Engineer: The target is a leucine-rich repeat protein from Listeria ivanovii.

Target sequence: MLQPLYKKTSVLEKPTPINQVFPDANLAKVMKKYLKKKHVTDVVSQIELDKLEEVQANDKDIQSIEGLQYLPNLIILHLADNQISDIRPLENATHLIELCLDSNELTDISPLAKLKELEMLSITNNKVRDITLILQLKNLRAFYWDEK

Starting binder: DKAREEFVKSLKKKLEEEFGNLDFVKLEAKDGGIPLGFEFARDDPDMNEIKEFIINNLQSFLDKLYQ

The predicted pose of the binder on its target:
């Protein structure tokens, strides 16, 4: 039986400054508030990250969501009105139920293929050309798309 | 956009022909309400088939826009 390389992903090995976990300064500021820290240079542990189930980060001038791969228990994520193009950090956020990525710079939503618990997905005002992977999302009850 | 409005009108007609009255499913052109897509107000035994029909038609429409 082959052990996939992807099973050793997305766990912090030691407490790490918030602004190193989340290199995007605007995302780091949002996460600082959710983690109840005073400075983006304060450290965060994987135990603390595991407790986060909801992040609201609409209209925060975010360009990169690097670091969100360390949030395995997210249920609700709102990232509308940012400048995001790479959503690979979400590929293992398998507990997501509600995801809003409206008004970003997305072209490839293939990272969402494993998010089987999604019930609501909104990707309006992006540049996505292939939506057929939505058929793999069996729990999806609301889906919103529009071209940019 | 006239193309989007005609697509939605055509899709609603095709859905009614294939599945009958779908009062629990919303499809809207952007100017008239929610964006393109679907909202299911309740479960339906045919929900996956309806989703497949909608998504395949949306993908066809999208493919035409980028030709």
């Amino acid at each position: 039986m082959l052990q996939p390389l992807y099973k050793k992903t997305s766990v912090l090995e030691k407490p790490t400054p918030i602004n190193q976990v989340f290199p995007d300064a605007n995302l780091a500021k949002v996460m600082k508030k959710y983690l109840k820290k005073k400075h983006v240079t304060d450290v965060v542990s994987q135990i603390e990250l595991d407790k986060l189930e909801e992040v609201q980060a609409n209209d925060k001038d975010i360009q990169s969501i690097e670091g969100l791969q360390y949030l395995p228990n997210l249920i609700i994520l709102h990232l509308a009105d940012n400048q995001i193009s790479d959503i690979r950090p979400l590929e293992n956020a398998t507990h997501l139920i509600e995801l809003c990525l409206d008004s970003n710079e997305l072209t490839d939503i293939s990272p969402l293929a494993k998010l089987k618990e999604l019930e609501m997905l909104s990707i309006t005002n992006n540049k996505v050309r292939d939506i057929t992977l939505i058929l793999q999302l069996k729990n999806l009850r609301a889906f919103y798309w529009d071209e940019k | 956009d006239k193309a989007r409005e005609e697509f939605v009108k055509s899709l609603k007609k095709k859905l009614e022909e294939e599945f009958g009255n779908l009062d629990f499913v919303k499809l809207e052109a952007k100017d008239g309400g929610i964006p393109l897509g679907f909202e299911f107000a309740r479960d339906d035994p045919d929900m996956n088939e309806i989703k497949e029909f909608i998504i395949n038609n949306l993908q066809s429409f999208l493919d035409k826009l980028y030709q």

All structures and outcomes here are computed rather than measured, with each effect judged by comparing how the predicted interfaces score.

What does the first trial, F40M in a binder loop, do?

Analyst: It is predicted to be harmful. F40 makes a backbone-to-backbone hydrogen bond with target R141, but with methionine the binder cannot be placed reliably. Methionine could make the same bond, so the contacts don't explain the loss. The starting design remains the current lead.

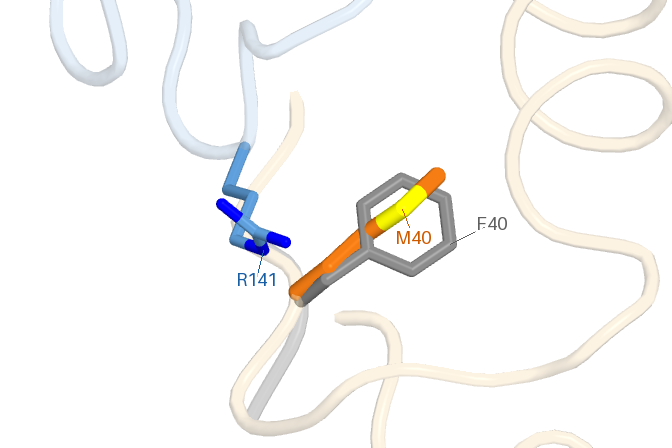
F40M beside target R141, with the old side chain in gray, the new one in orange and the target in blue. These views use one predicted model apiece and draw its polar contacts as dashes; only those that persist from model to model count as bonds in the text.

Engineer: What about E39L in the binder's second strand, together with D43M in the following loop?

Analyst: The pair is predicted to be harmless but brings no gain, so it isn't kept. L39 trades a hydrogen bond and packing with target Y144 for contact with A142. M43 lies against target R141, where aspartate formed a salt bridge. Binder L36 loses its backbone bond to target W145, though new contacts from binder E28 and F40 may offset the losses.

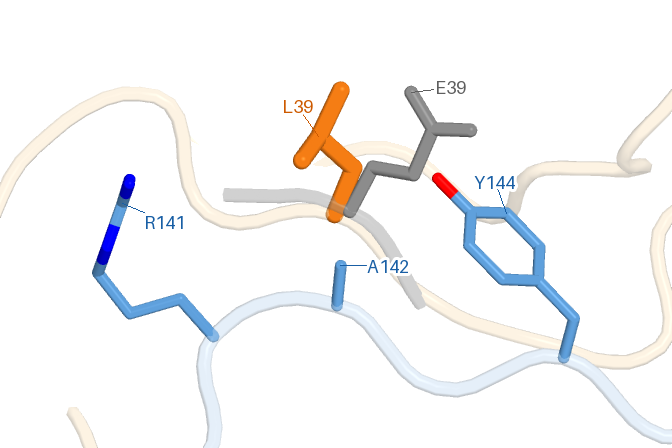
E39L with target R141, A142 and Y144.

Engineer: How does N48W, in the binder's second helix, fare?

Analyst: It is inferior by the score. Asparagine only grazes target K138, whereas tryptophan rests against both K138 and L135. However, binder R4 loses its salt bridge to target E147, and binder F38 loses contact with target L140. The added packing apparently doesn't repay those losses.

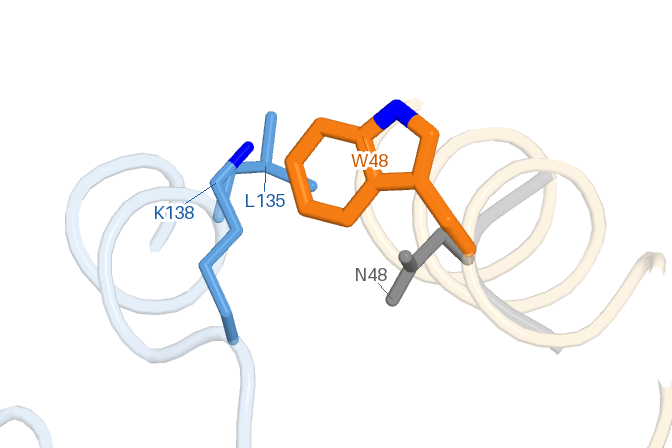
N48W with target L135 and K138.

Engineer: And F38V in the second strand, combined with I55V in the second helix?

Analyst: That is computed to be strongly unfavorable. Binder F38 contacts the target from L140 through F143, and binder I55 sits against target I131, I134, L135 and F143. With two valines, no dependable binding arrangement emerges. The smaller side chains probably underfill this hydrophobic patch, but neither edit can be blamed alone.

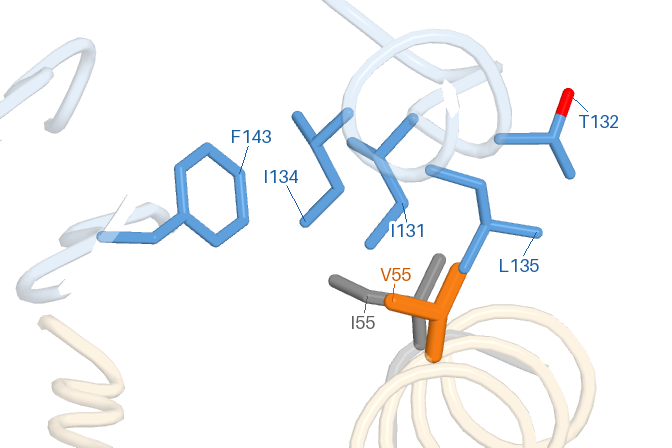
I55V with target I131, T132, I134, L135 and F143.

Engineer: What happens with K51L in the second helix?

Analyst: It is predicted to be helpful, and this design becomes the current lead. Lysine hydrogen bonds to the target backbone at K138 and L140, while leucine merely brushes target L135. Elsewhere, binder I34 gains a backbone bond to target E147 and binder F38 reaches target I134, although some contacts disappear, including binder R4's salt bridge to target D146. The gain may come from this wider adjustment, since leucine itself touches so little.

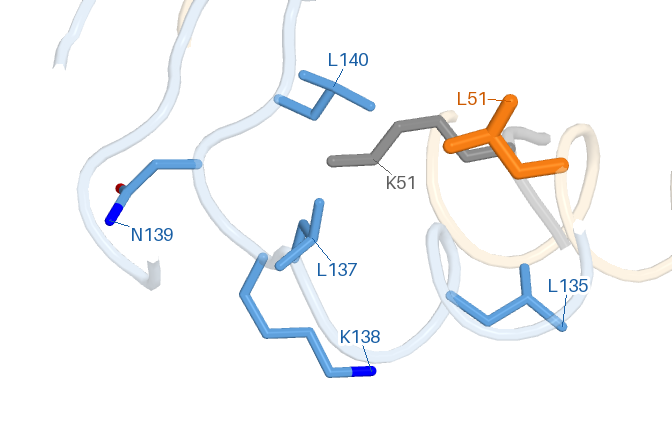
K51L with target L135, L137, K138, N139 and L140.

Engineer: How about Y66L, near the end of that helix?

Analyst: The edit is computed to be unfavorable and is dropped. Tyrosine lies against target R129 and E147 and hydrogen bonds to E147. Leucine keeps only the R129 contact, suggesting that tyrosine's reach and polar tip matter.

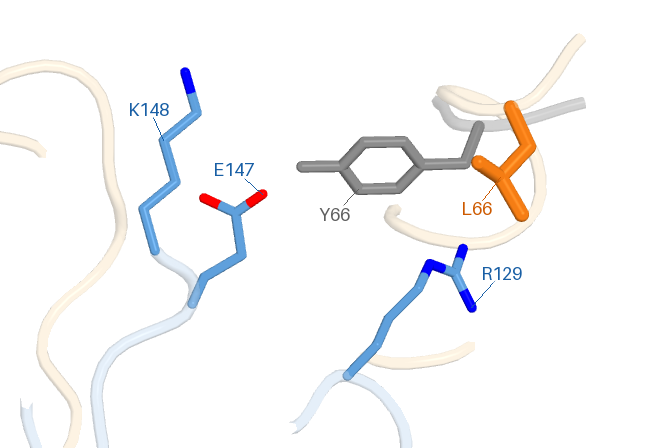
Y66L with target R129, E147 and K148.

Engineer: What do G33S and P35I do together in the second strand?

Analyst: They are far superior by the score, and both join K51L in the current lead. Glycine hardly meets target E147, but serine hydrogen bonds to the backbone of E147 and K148 and rests against K148. Proline skims target W145 and D146, while isoleucine packs against D146. Binder L36 also gains contact with target F143. Flexible glycine and proline, which lacks a backbone NH, are both poor strand formers, so the replacements may steady the pairing with the target's strand. Their shares of the gain can't be separated.

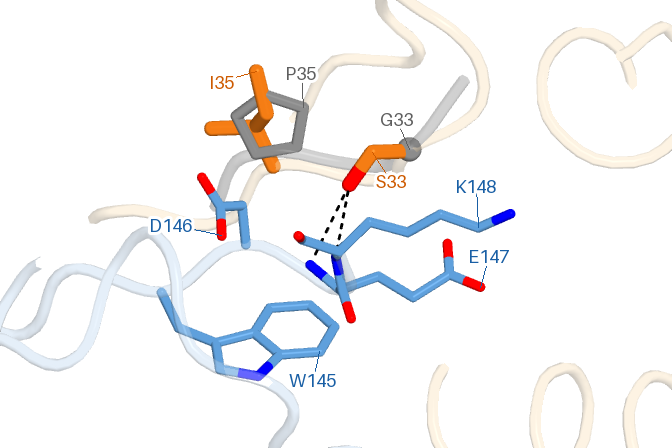
G33S and P35I with target W145, D146, E147 and K148.

Engineer: What about E39G in that strand, with Q59I in the second helix?

Analyst: The combination is predicted to be harmful. Glycine gives up the hydrogen bond and packing with target Y144. Isoleucine still touches target T132, but loses D130 and cannot reproduce glutamine's hydrogen bonds to the target backbone at R129 and I131. Either edit could be responsible, and neither is kept.

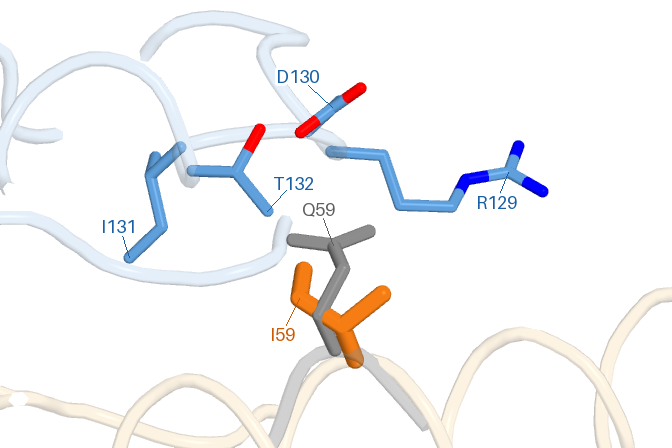
Q59I with target R129, D130, I131 and T132.

Engineer: How does L62Y, also in the second helix, compare?

Analyst: By the score it is far inferior. Leucine sits against target W145 and E147. Tyrosine leaves W145, reaches target R129 and adds a hydrogen bond to E147, while binder Q59 loses its bond to the R129 backbone. A new polar contact seems a poor exchange for leucine's hydrophobic fit against the tryptophan.

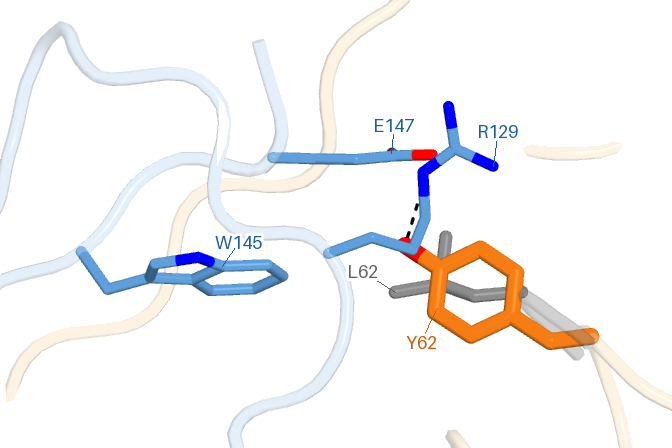
L62Y with target R129, W145 and E147.

Engineer: And F40W in the loop, together with I55F in the second helix?

Analyst: These are computed to be very unfavorable together. W40 keeps the backbone bond to target R141 but no longer packs against it. F55 retains target I131, I134 and L135 but loses T132. Binder L36 and F38 also part from target F143 and I134, respectively. Extra bulk may disturb the fit, though the trial doesn't show which edit matters more.

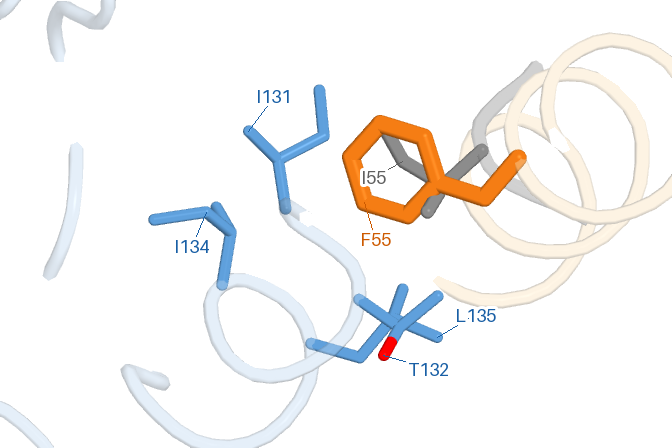
I55F with target I131, T132, I134 and L135.

Engineer: What does R4Y do in the binder's first helix?

Analyst: It is predicted to be very harmful. Arginine forms a salt bridge with target E147, despite lying near the positive K148. Tyrosine scarcely touches either, and binder S33 loses its hydrogen bonds to both. The salt bridge may help secure this end of the interface.

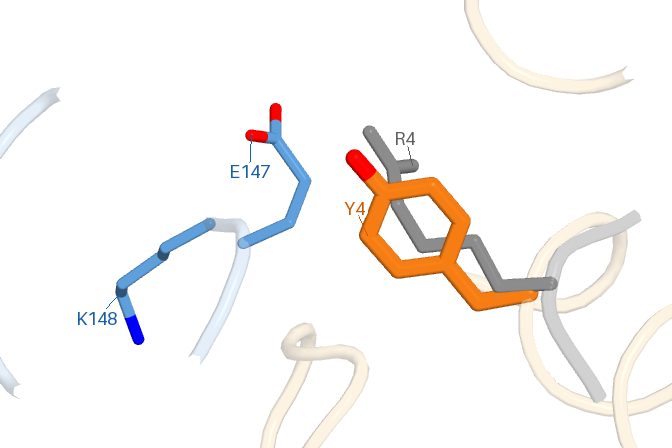
R4Y with target E147 and K148.

Engineer: And E18K, in the same helix?

Analyst: That is computed to be neutral, so the current lead stands. Neither side chain has a lasting contact with the target, which probably explains why reversing the charge matters so little.

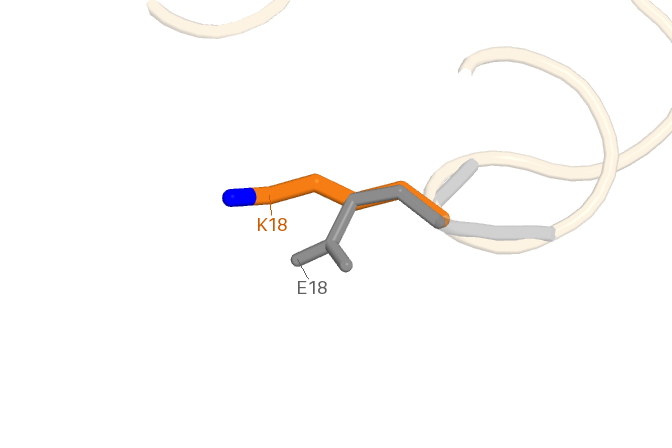
E18K, with no target residue near enough to draw.

Engineer: What is the result of Y66R, near the binder's C-terminus?

Analyst: It is far inferior by the score. Arginine loses tyrosine's packing and hydrogen bond with target E147. It still touches target R129, but now puts two positive charges close together. Repulsion plausibly adds to the loss of E147 already seen with leucine.

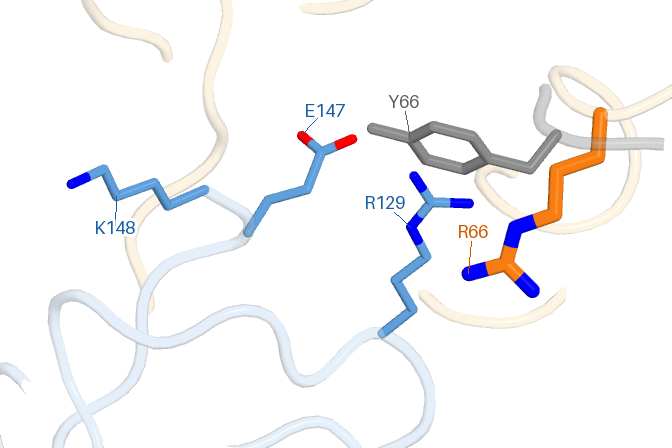
Y66R with target R129, E147 and K148.

Engineer: How about L51K, which restores the starting residue in the second helix?

Analyst: The reversal is computed to be favorable and enters the current lead. In place of leucine's faint contact with target L135, lysine hydrogen bonds to the target backbone at L137 and L140. Binder F40 and M47 also gain contacts with target R141. Lysine's amino group suits exposed backbone carbonyls, yet leucine wins the earlier comparison. S33 and I35 are now present, so the preference appears to depend on the rest of the binder.

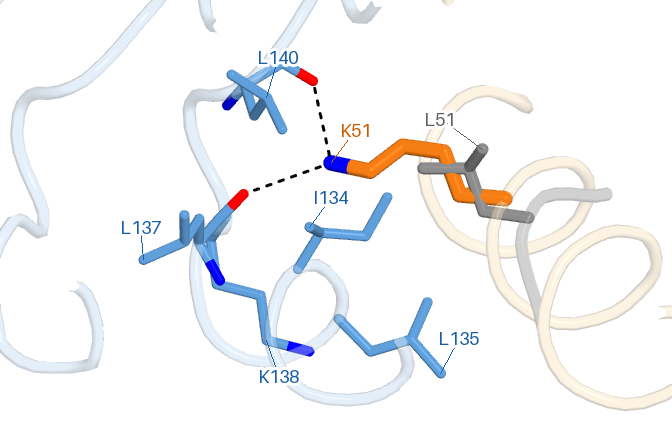
L51K with target I134, L135, L137, K138 and L140.

Engineer: What about L58W with Y66Q, both in the second helix?

Analyst: Together they are predicted to be highly harmful. W58 keeps leucine's contact with target W145 and adds E147, but Q66 holds none of tyrosine's contacts with target R129 and E147. Binder S33 and Q59 also lose hydrogen bonds. This fits the other losses on replacing Y66, although tryptophan's bulk may contribute.

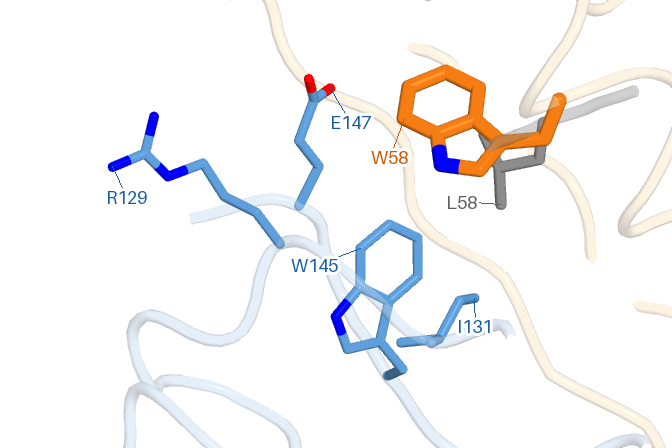
L58W with target R129, I131, W145 and E147.

Engineer: How does R4L in the first helix turn out?

Analyst: It is inferior to the current lead by the score. Arginine's packing and salt bridge with target E147 vanish, and the shorter, uncharged leucine finds no stable partner. Binder S33 also loses its hydrogen bond to target K148, and binder I34 loses one to target E147.

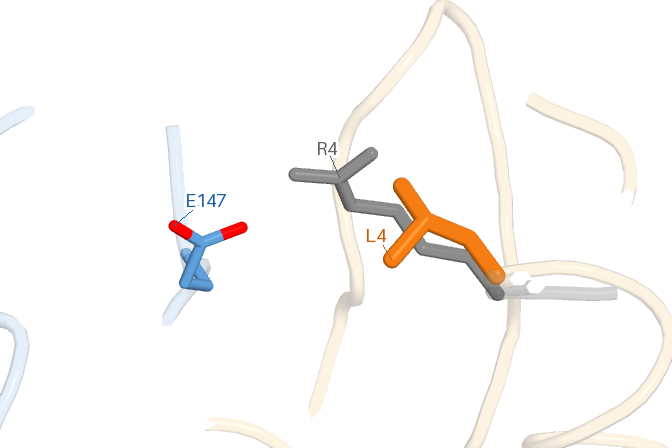
R4L with target E147.

Engineer: And R4H at the same position?

Analyst: Histidine is computed to be unfavorable too. It hydrogen bonds to target E147, but lacks arginine's salt bridge and packing. Since histidine is shorter and mostly uncharged, this result, with those for tyrosine and leucine, suggests a preference for a long, positive side chain.

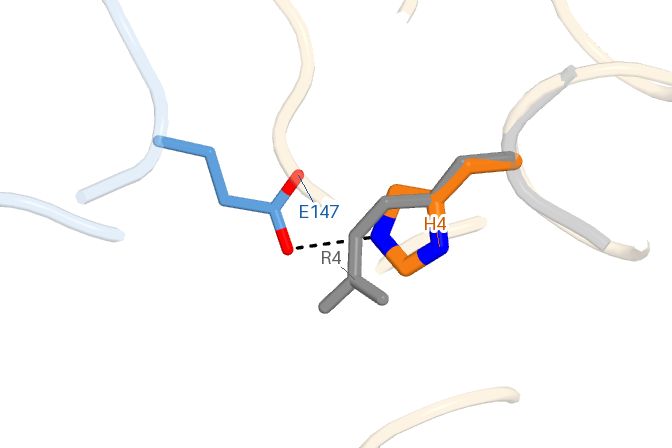
R4H with target E147.

Engineer: What does E39D do in the second strand?

Analyst: It is predicted to be harmless, with no advantage, so glutamate stays. The shorter aspartate loses the hydrogen bond and packing with target Y144, and only grazes R141, A142 and Y144. Like the trial containing E39L, this suggests that glutamate's bond is dispensable.

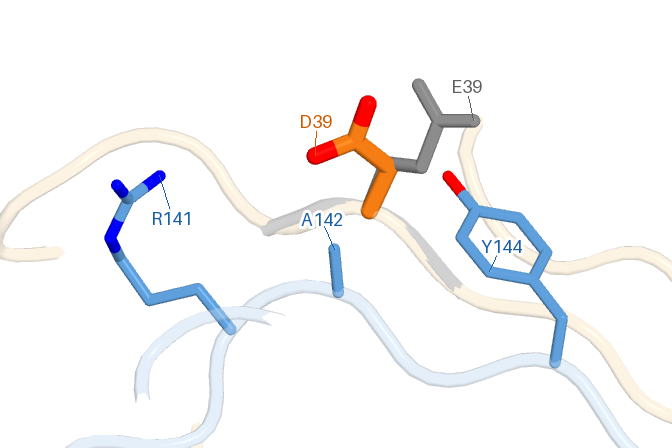
E39D with target R141, A142 and Y144.

Engineer: What about L36V in that strand, with I55P in the second helix?

Analyst: The pair is computed to be strongly unfavorable and is discarded. Binder L36 lies against target F143 and W145, and binder I55 against target I131, T132, I134 and L135. After the edits, the binder's placement is too uncertain to assign contacts. Proline may break the helix and valine may fall short of the aromatic rings, but neither effect is isolated.

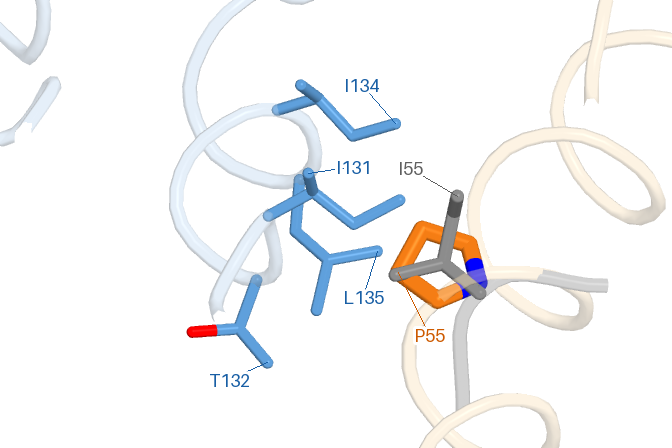
I55P with target I131, T132, I134 and L135.

Engineer: Which design is best overall?

Analyst: It is the starting binder with G33S and P35I, position 51 having returned to lysine. It is far superior to the start by the score, and its interface is predicted with confidence.

Final binder: DKAREEFVKSLKKKLEEEFGNLDFVKLEAKDGSIILGFEFARDDPDMNEIKEFIINNLQSFLDKLYQ

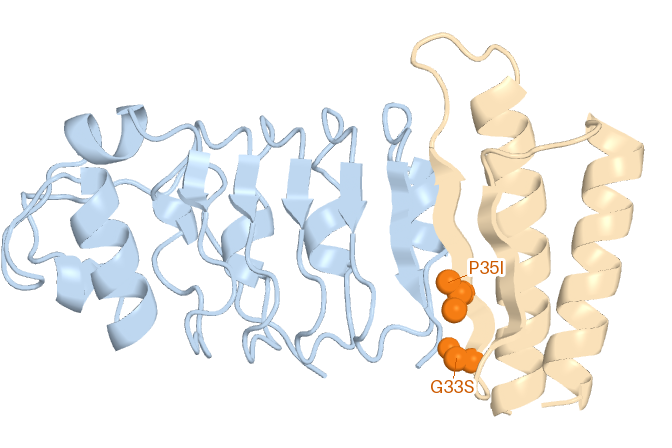
The whole final complex, with the target in pale blue, the binder in pale orange and side chains that differ from the start as orange spheres.

Engineer: So what does this target want from a binder?

Analyst: The predictions favor a binder strand that pairs with the target's backbone, with binder I34, L36, F38 and the adjoining F40 bonding to target E147, W145, F143 and R141, respectively. Along that strand, a small hydrogen-bonding residue at 33 and a branched hydrophobic one at 35 are jointly preferred over glycine and proline.

They also favor well-fitted hydrophobic side chains: binder L36, F38 and I55 over the target patch of I131, I134, L135 and F143, and binder L58 and L62 against target W145. At the edges, binder R4 offers target E147 a long, positive side chain, and binder Y66 offers it a ring with a hydrogen-bonding tip. Binder Q59 and K51 supply polar groups to the target backbone, although lysine's advantage depends on context. Binder position 18 tolerates lysine, and 39 tolerates aspartate.

The predictions argue against removing the charge at binder position 4, placing a positive charge beside target R129, or making the F40M, N48W or L62Y edits. Paired edits that shrink or enlarge the central hydrophobic residues, or put proline in the second helix, all fare much worse. Added contact at one position is best weighed against what the rest of the interface loses.